The target is a DUF3168 domain-containing protein from Mesorhizobium.

Target sequence: MAAPERELVGVATAFLRSCAPLTALVGTSIFFRPQPTLTPPYVSVDDAYTTRVDAQCISGVLVTLNVHVWTDDSHPLPNGGGALQDARAIAFEVSNALHHAALTLPTSTLVTIAHKGTRVFYDTDGTTGHGVVSFEAIVNF

Starting nanobody, numbered sequentially along the chain: QVQLQESGGGLVQPGGSLRLSCAASGSISSLLSIGWYRQPPGKQREWVATITRDGTTRYADSVKGRFAISRDNAKNTVYLQMNDLKPEDTAVYYCNARGEYGDSWGQGTQVTVSS

In silico complex, binder last:
Amino acid sequence: MAAPERELVGVATAFLRSCAPLTALVGTSIFFRPQPTLTPPYVSVDDAYTTRVDAQCISGVLVTLNVHVWTDDSHPLPNGGGALQDARAIAFEVSNALHHAALTLPTSTLVTIAHKGTRVFYDTDGTTGHGVVSFEAIVNF
Amino acid sequence: QVQLQESGGGLVQPGGSLRLSCAASGSISSLLSIGWYRQPPGKQREWVATITRDGTTRYADSVKGRFAISRDNAKNTVYLQMNDLKPEDTAVYYCNARGEYGDSWGQGTQVTVSS
């Protein structure tokens, strides 16, 4: 409430839970911050990073938002090609859901949110698929 | 980016043993992990075993206690020792090398467990 990036993270998390193409892959396993005992596949929305972006007579922040995707070999998606390809599939749906999404924030105004990029890789354990889906948003307050 | 060649497959009776080999064209010490998948007839490919860079081994529940993965870095070769083989172990076995951003796959070797 006091921080526009917290409003964005909360609304974005709830919005992702409403997106059928994404929930078809991960069900209800879409969380803000990691939970201690999560079983892949799941999605976690990270804490946002902000940079002040003021223009004349306008107060705003540039919000960097990362959404993480987690998969493993033991819990494959249907017709999946392994943990890495499963992470790619989920990351694609996350990017599509939030790219240019029209989100209503409680007290702030979302000007735009855009997919910045996606990294998909195996974690250092060599067995866990990991996707990082990055967004940049401009939020006025 | 690493080329992989499997060998050691064949026909074996239930309860028998086979050892599969996966020869790599380059150093396996720089990979995050290397391991084995299998594709049973008419089914999707499934994970079997992995050996990580630090030497940790991991196995699918269906093969724990029967299969053992190992490697020989001097020969750039990974082995899968398969004991107490069962008909459900029948599959094409693929070697898989994992870098941070992608996989390399071998051509596969057929294992058939039949009485």

Every structure and effect described here is a computed prediction, and none has been confirmed by experiment.

The substitution p.Glu100Asp, in the binder's CDR3, is predicted to make it less potent at binding the target than its parent, the best design so far and here the starting nanobody. Glu100 forms a backbone-to-backbone hydrogen bond with Tyr122, which lies in a strand of the target. With aspartate, the binder has no reliably modelled position, so no new contacts can be assigned. The charge is conserved, but the shorter side chain holds its carboxylate closer to the main chain, where it may disturb the conformation needed for that bond. Glu100 is retained.

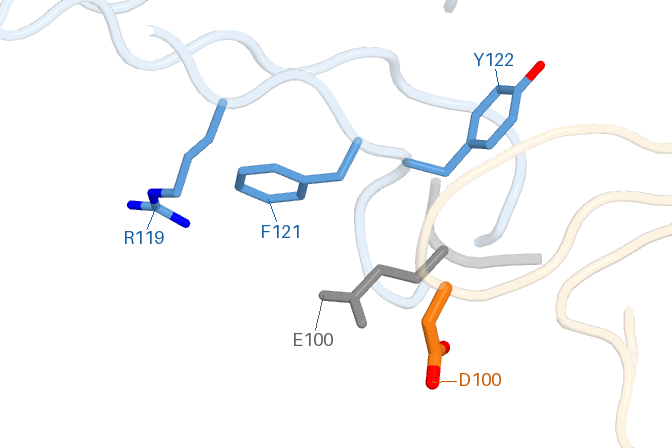
The p.Glu100Asp substitution beside target Arg119, Phe121 and Tyr122, with the old side chain in gray, the new one in orange and target residues in blue. Dashes in these pictures mark polar contacts in a single prediction; the text follows the consensus of the predictions, so the two can differ.

A change is made two residues further along CDR3: p.Gly102Tyr. The predicted outcome for binding is a large improvement. Gly102 only grazes Leu84, in a helix of the target, and the tyrosine lightly touches both Leu84 and target Tyr122. Such faint contacts do not account for the size of the gain. One possibility is that replacing a flexible glycine steadies the loop while the ring provides some cover for nearby nonpolar surface. This variant becomes the parent.

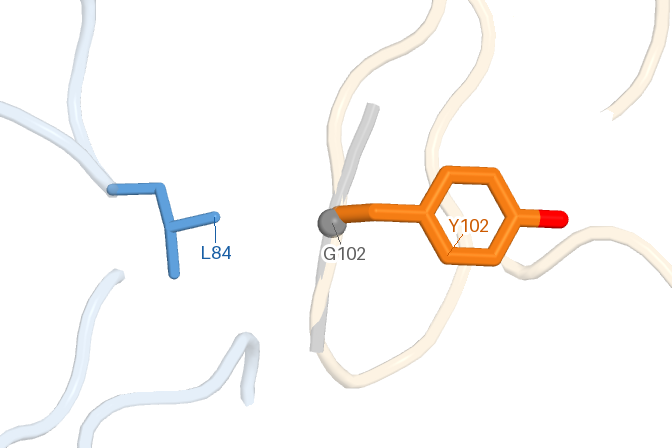
The p.Gly102Tyr substitution near target Leu84.

In a word, the prediction for p.Ile28Val in CDR1 is "better." Neither isoleucine nor valine makes a persistent contact with the target, so the contacts offer no explanation. Both are hydrophobic and branched at the beta carbon, and the removal of one methylene group may act indirectly, through the way CDR1 settles against the rest of the nanobody. The new parent carries both Val28 and Tyr102.

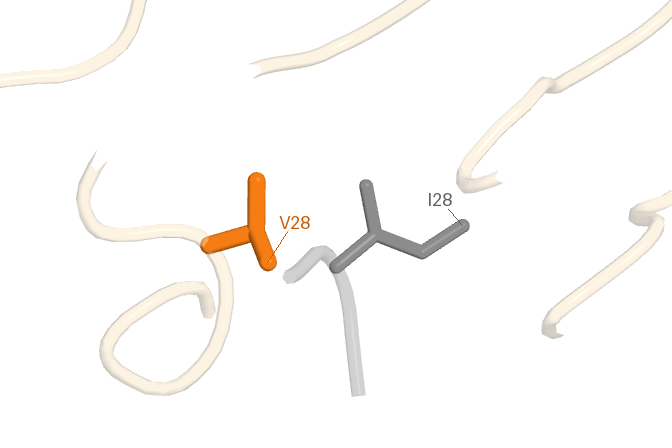
The p.Ile28Val substitution, with no target residue close enough to be drawn.

If p.Arg98His is made in CDR3, the binder is expected to bind the target far worse. In the parent, Arg98 forms a salt bridge with target Asp73, hydrogen bonds to and packs against Tyr122, and donates a hydrogen bond to the backbone of Gly126. One side chain thus ties together a strand and two loops of the target. The histidine variant cannot be placed on the target with confidence. Histidine is shorter and mostly uncharged at neutral pH, and it probably cannot span these partners as arginine does. Arg98 stays.

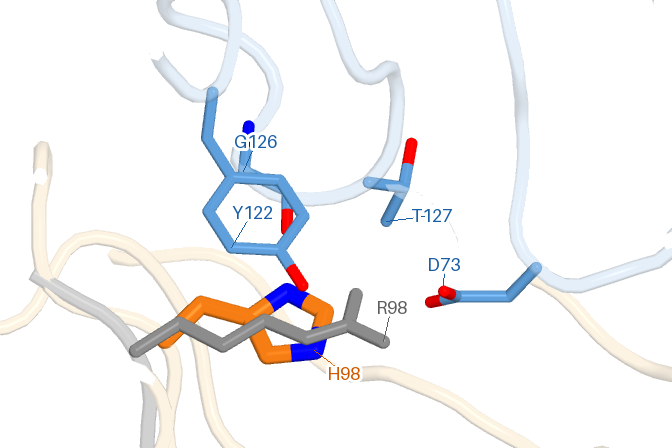
The p.Arg98His substitution with target Asp73, Tyr122, Gly126 and Thr127.

For the p.Glu100Leu variant, the computed verdict is a roughly equivalent binder. Leucine preserves the backbone hydrogen bond with target Tyr122 and adds packing against the neighboring Phe121, without a clear net benefit. Taken with the aspartate result, this suggests that position 100 needs no negative charge and contributes mainly through its backbone. Glutamate and leucine both suit an extended main chain better than aspartate does, which could explain all three cases. The parent keeps Glu100.

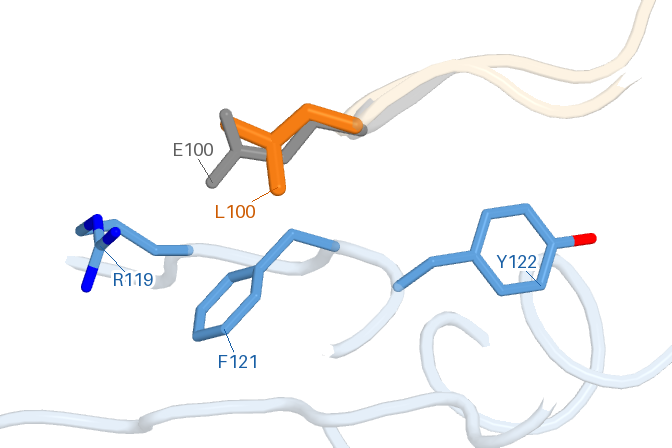
The p.Glu100Leu substitution beside target Arg119, Phe121 and Tyr122.

Relative to the parent, p.Arg98Met is predicted to render the binder much less potent. The salt bridge to target Asp73 and the bonds to Tyr122 and Gly126 disappear, and the nanobody adopts a different orientation, with Met98 lying against target Gly10, Thr13 and Phe32. Methionine has much of arginine's length and flexibility but lacks its charged, hydrogen-donating tip. A long side chain alone therefore seems insufficient to hold the original site, and the variant is set aside.

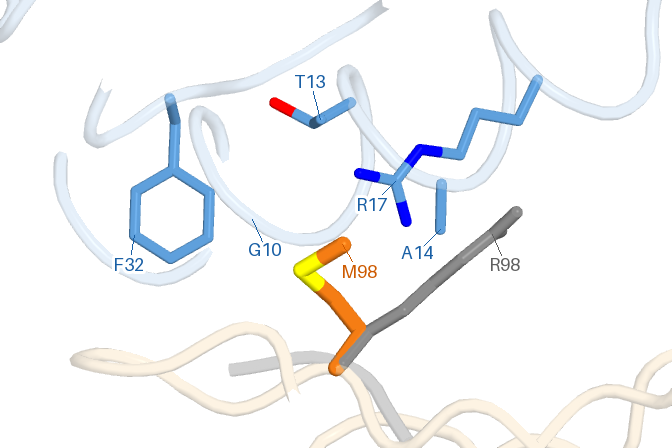
The p.Arg98Met substitution near target Gly10, Thr13 and Phe32, with the parent superimposed on the variant's pose.

Introducing p.Asp103Ser into CDR3 brings a decline in predicted binding. Asp103 hydrogen bonds to target Tyr122 and packs against it, whereas serine merely brushes Leu84. The binder's Arg98 also loses its hydrogen bond to Tyr122, suggesting that Asp103 helps to hold these side chains in register. Elsewhere, binder Trp47 and Thr50 gain hydrogen bonds to target Asp73, and Trp47 gains packing against Ser74, but these additions evidently do not compensate. Asp103 is retained.

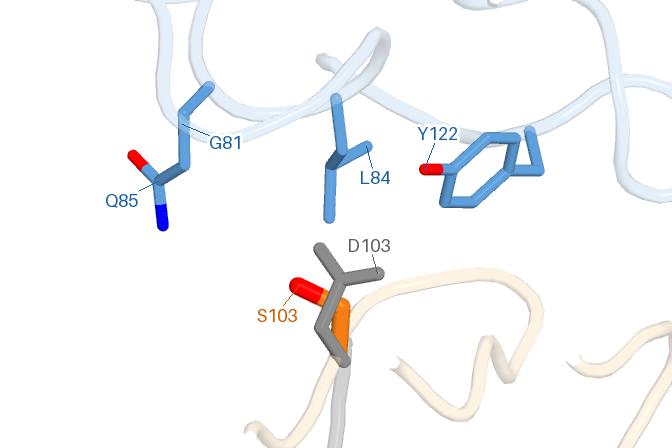
The p.Asp103Ser substitution with target Gly81, Leu84, Gln85 and Tyr122.

The modelled effect of p.Ile34Thr, in CDR1, can be summed up as neutral. Neither residue maintains contact with the target, and threonine preserves the beta branching of isoleucine while being smaller and more polar. A hydrogen bond appears between the binder's framework residue Trp47 and target Asp73, yet the overall result hardly moves. An extra bond in a model need not signal a better design. The parent keeps Ile34.

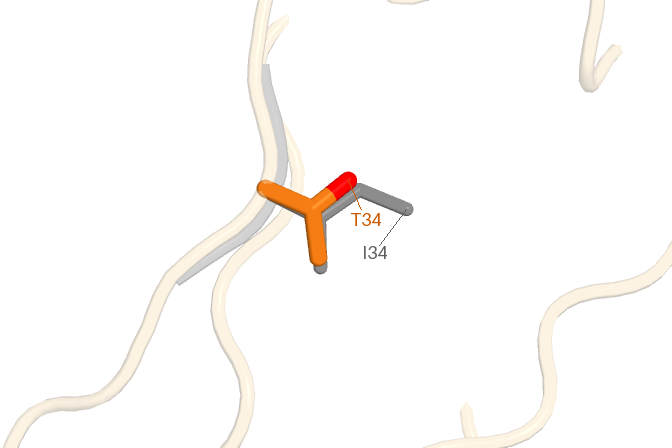
The p.Ile34Thr substitution, with no target residue near enough to be shown.

With p.Ser33Thr in CDR1, the binder is expected to bind the target worse. Ser33 rests against target Gly126 and hydrogen bonds to its backbone. Threonine still rests there, but the hydrogen bond is lost even though the hydroxyl group remains. Because glycine has no side chain, a partner can approach its backbone closely, and the extra methyl group of threonine probably prevents the hydroxyl from taking up the required angle. Ser33 stays.

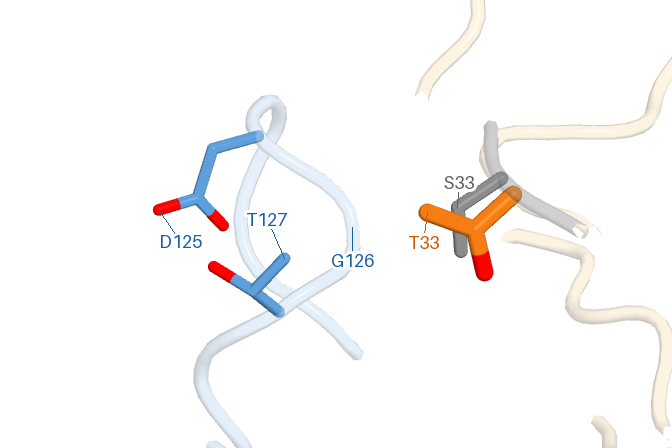
The p.Ser33Thr substitution beside target Asp125, Gly126 and Thr127.

The p.Arg58Lys variant, altered in CDR2, is judged about equivalent to the parent in predicted binding. Arg58 packs against Thr127 in a loop of the target, and lysine keeps this packing while adding a hydrogen bond to the same residue. Both side chains are long and positively charged, and either appears adequate here. The added bond may be worth little because water competes for the same polar groups. The parent keeps Arg58.

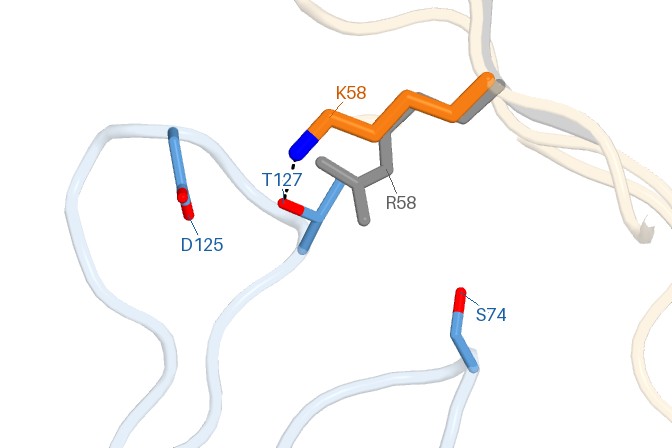
The p.Arg58Lys substitution with target Ser74, Asp125 and Thr127.

The substitution p.Arg98Gly is predicted to leave the binder far less potent than the parent. Removing the side chain eliminates its links to target Asp73, Tyr122 and Gly126. The nanobody again docks differently, with Gly98 making only a glancing contact with target Arg17. Since glycine adds no bulk, the result points to the loss of arginine's interactions, rather than crowding by a replacement, as the problem shared by substitutions here. Arg98 is retained.

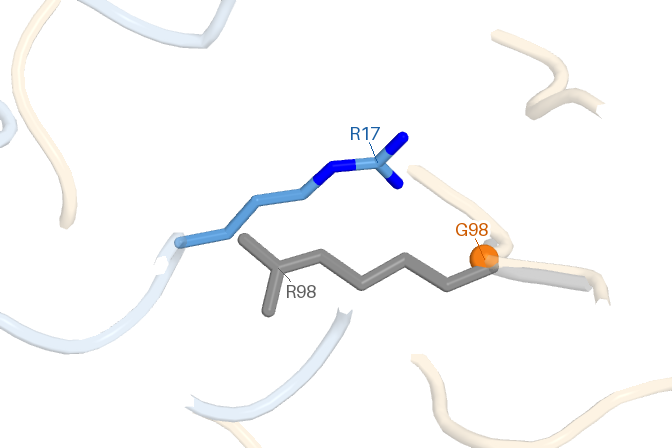
The p.Arg98Gly substitution near target Arg17, with the parent overlaid on the variant's pose.

The next change is p.Tyr102Trp, and the computed outcome for binding is a decline. Tryptophan touches target Leu84 and Tyr122 as lightly as tyrosine does, while the binder's framework residue Gln44 gains a hydrogen bond to the backbone of target Asn79. These contacts do not explain the loss. The larger double ring may be harder to accommodate and finds no additional packing, so aromatic character alone does not seem to be enough. Tyr102 stays.

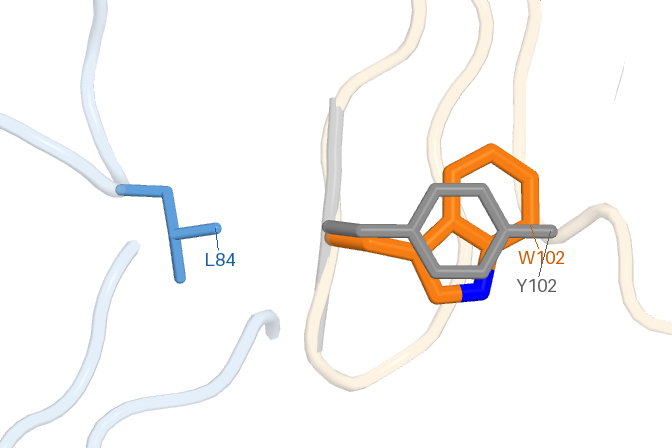
The p.Tyr102Trp substitution near target Leu84.

For p.Gly99Ser, in CDR3, the one-word prediction is "neutral." Glycine and serine each make only marginal contact with target Tyr122. Although this position lies between Arg98 and Glu100, both of which bond to the target, it appears to accept a small side chain without gain or penalty. Replacing a loop glycine is thus no general route to improvement. The parent keeps Gly99.

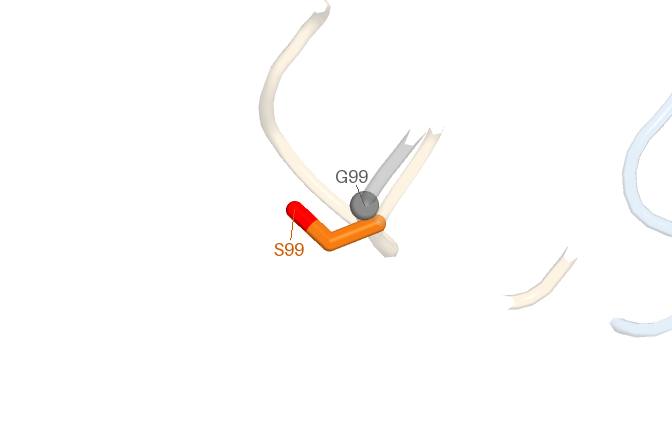
The p.Gly99Ser substitution, with no target residue within drawing range.

If p.Leu32Ala is made in CDR1, binding is expected to be much worse. Leu32 packs against target Gly126, which the short alanine side chain scarcely reaches. Binder Thr50 gains packing against target Thr127, and Arg58 gains a hydrogen bond to it, but the loss remains large. Leucine's nonpolar bulk probably fills space against this target loop, and it may also shield the hydrogen bonds that Ser33 and Arg98 make to the Gly126 backbone. Leu32 is retained.

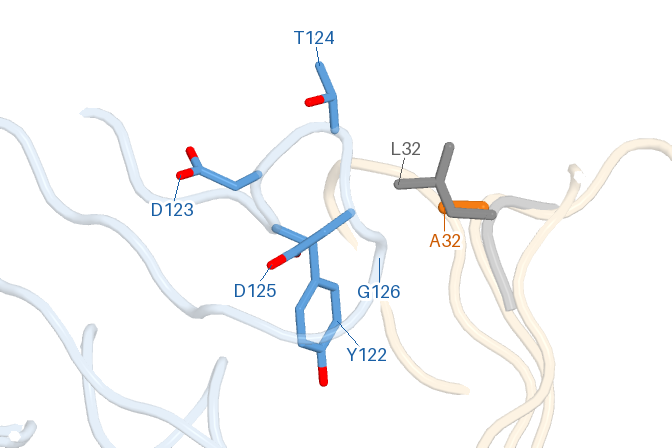
The p.Leu32Ala substitution beside the target segment from Tyr122 to Gly126.

The predicted verdict on the p.Arg98Val variant is an impaired binder. Valine can form neither the salt bridge to target Asp73 nor the side-chain hydrogen bonds to Tyr122 and Gly126. The nanobody takes up another orientation, in which Val98 sits against target Gly10 and Phe32. The decline is milder than with histidine, methionine or glycine, but because the binding arrangement differs, this does not show that valine fits the original site. Arg98 stays.

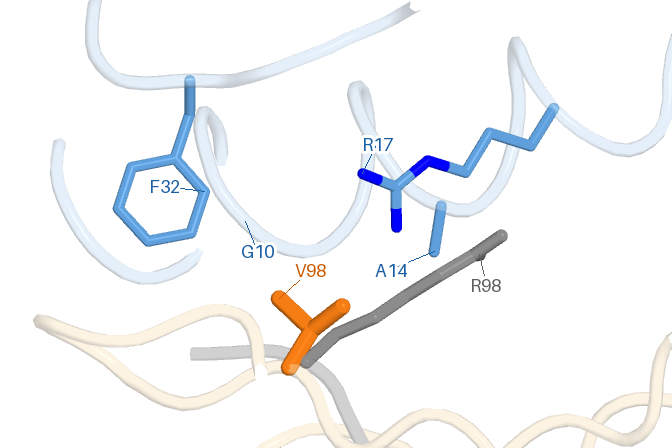
The p.Arg98Val substitution near target Gly10, Ala14, Arg17 and Phe32, with the parent superimposed on the variant's pose.

Compared with the parent, p.Asp103Leu is predicted to make the binder far less potent. Aspartate hydrogen bonds to and packs against target Tyr122, whereas the leucine variant yields no dependable arrangement of the complex. Leucine is similarly branched, but its side chain cannot accept a hydrogen bond. Since the small, polar serine also falls short, the position seems to call for the reach and bonding capacity of the carboxylate. Asp103 is retained.

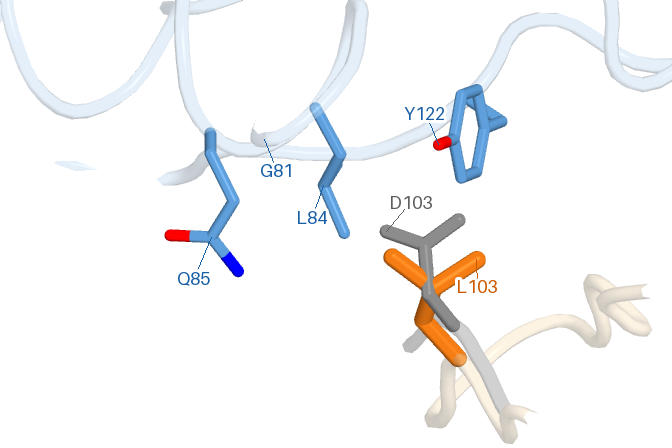
The p.Asp103Leu substitution with target Gly81, Leu84, Gln85 and Tyr122, the variant being laid onto the parent's pose.

With the change p.Tyr102Leu, the modelled outcome for binding is a decline. Leucine makes the same slight contacts with target Leu84 and Tyr122 as tyrosine, so the contacts again leave the difference unexplained. Tyrosine ranks above glycine, tryptophan and leucine here, which suggests that its particular shape or its hydroxyl group matters more than general bulk or hydrophobicity. The parent keeps Tyr102.

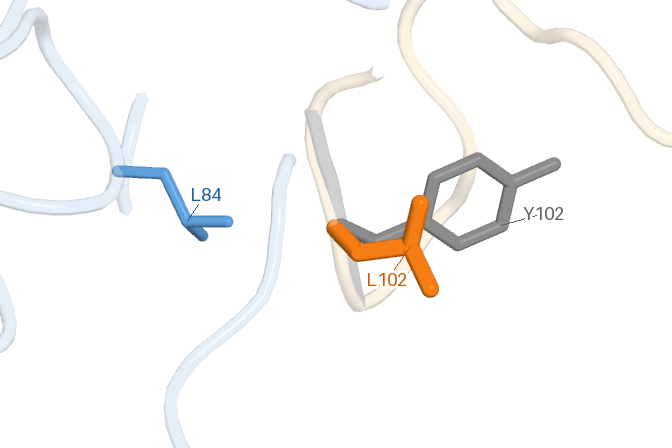
The p.Tyr102Leu substitution near target Leu84.

The best design overall carries p.Ile28Val and p.Gly102Tyr. It is predicted to bind far better than the starting nanobody, and its interface is modelled with confidence.

Final sequence: QVQLQESGGGLVQPGGSLRLSCAASGSVSSLLSIGWYRQPPGKQREWVATITRDGTTRYADSVKGRFAISRDNAKNTVYLQMNDLKPEDTAVYYCNARGEYYDSWGQGTQVTVSS

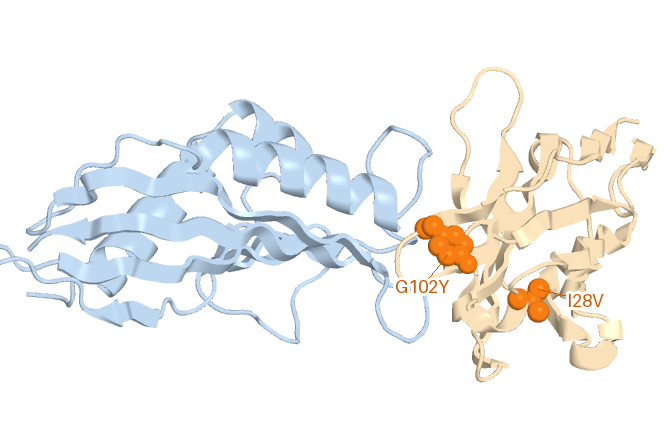
The final complex, with the target in pale blue, the binder in pale orange and the side chains that differ from the start as orange spheres.

Against this target, the predictions favor a binder that engages Asp73, Tyr122 and Gly126 together. Arginine at binder position 98 reaches all three, and aspartate at 103 adds a further hold on Tyr122. At the target's Gly126, the favored pair is a space-filling leucine at binder position 32 and a small, hydrogen-bonding serine at 33. Position 100 pairs with Tyr122 through its backbone and accepts glutamate or leucine, while position 58 accepts arginine or lysine against target Thr127. Tyrosine at 102 and valine at 28 are preferred for reasons their contacts do not reveal. Binder Tyr37 and Trp47 at target Asp73, Gln44 at Pro78 and Asn79, and Tyr101 at Arg88 and Phe121 complete the modelled interface, although their side-chain requirements remain untested.

The predictions disfavor replacing the binder's Arg98 or Asp103, trimming Leu32, or exchanging Tyr102 for tryptophan or leucine. They also disfavor threonine at 33 and aspartate at 100, conservative though those substitutions look. Extra contacts elsewhere count for little in these models when the hold on the target's Asp73, Tyr122 or Gly126 is weakened.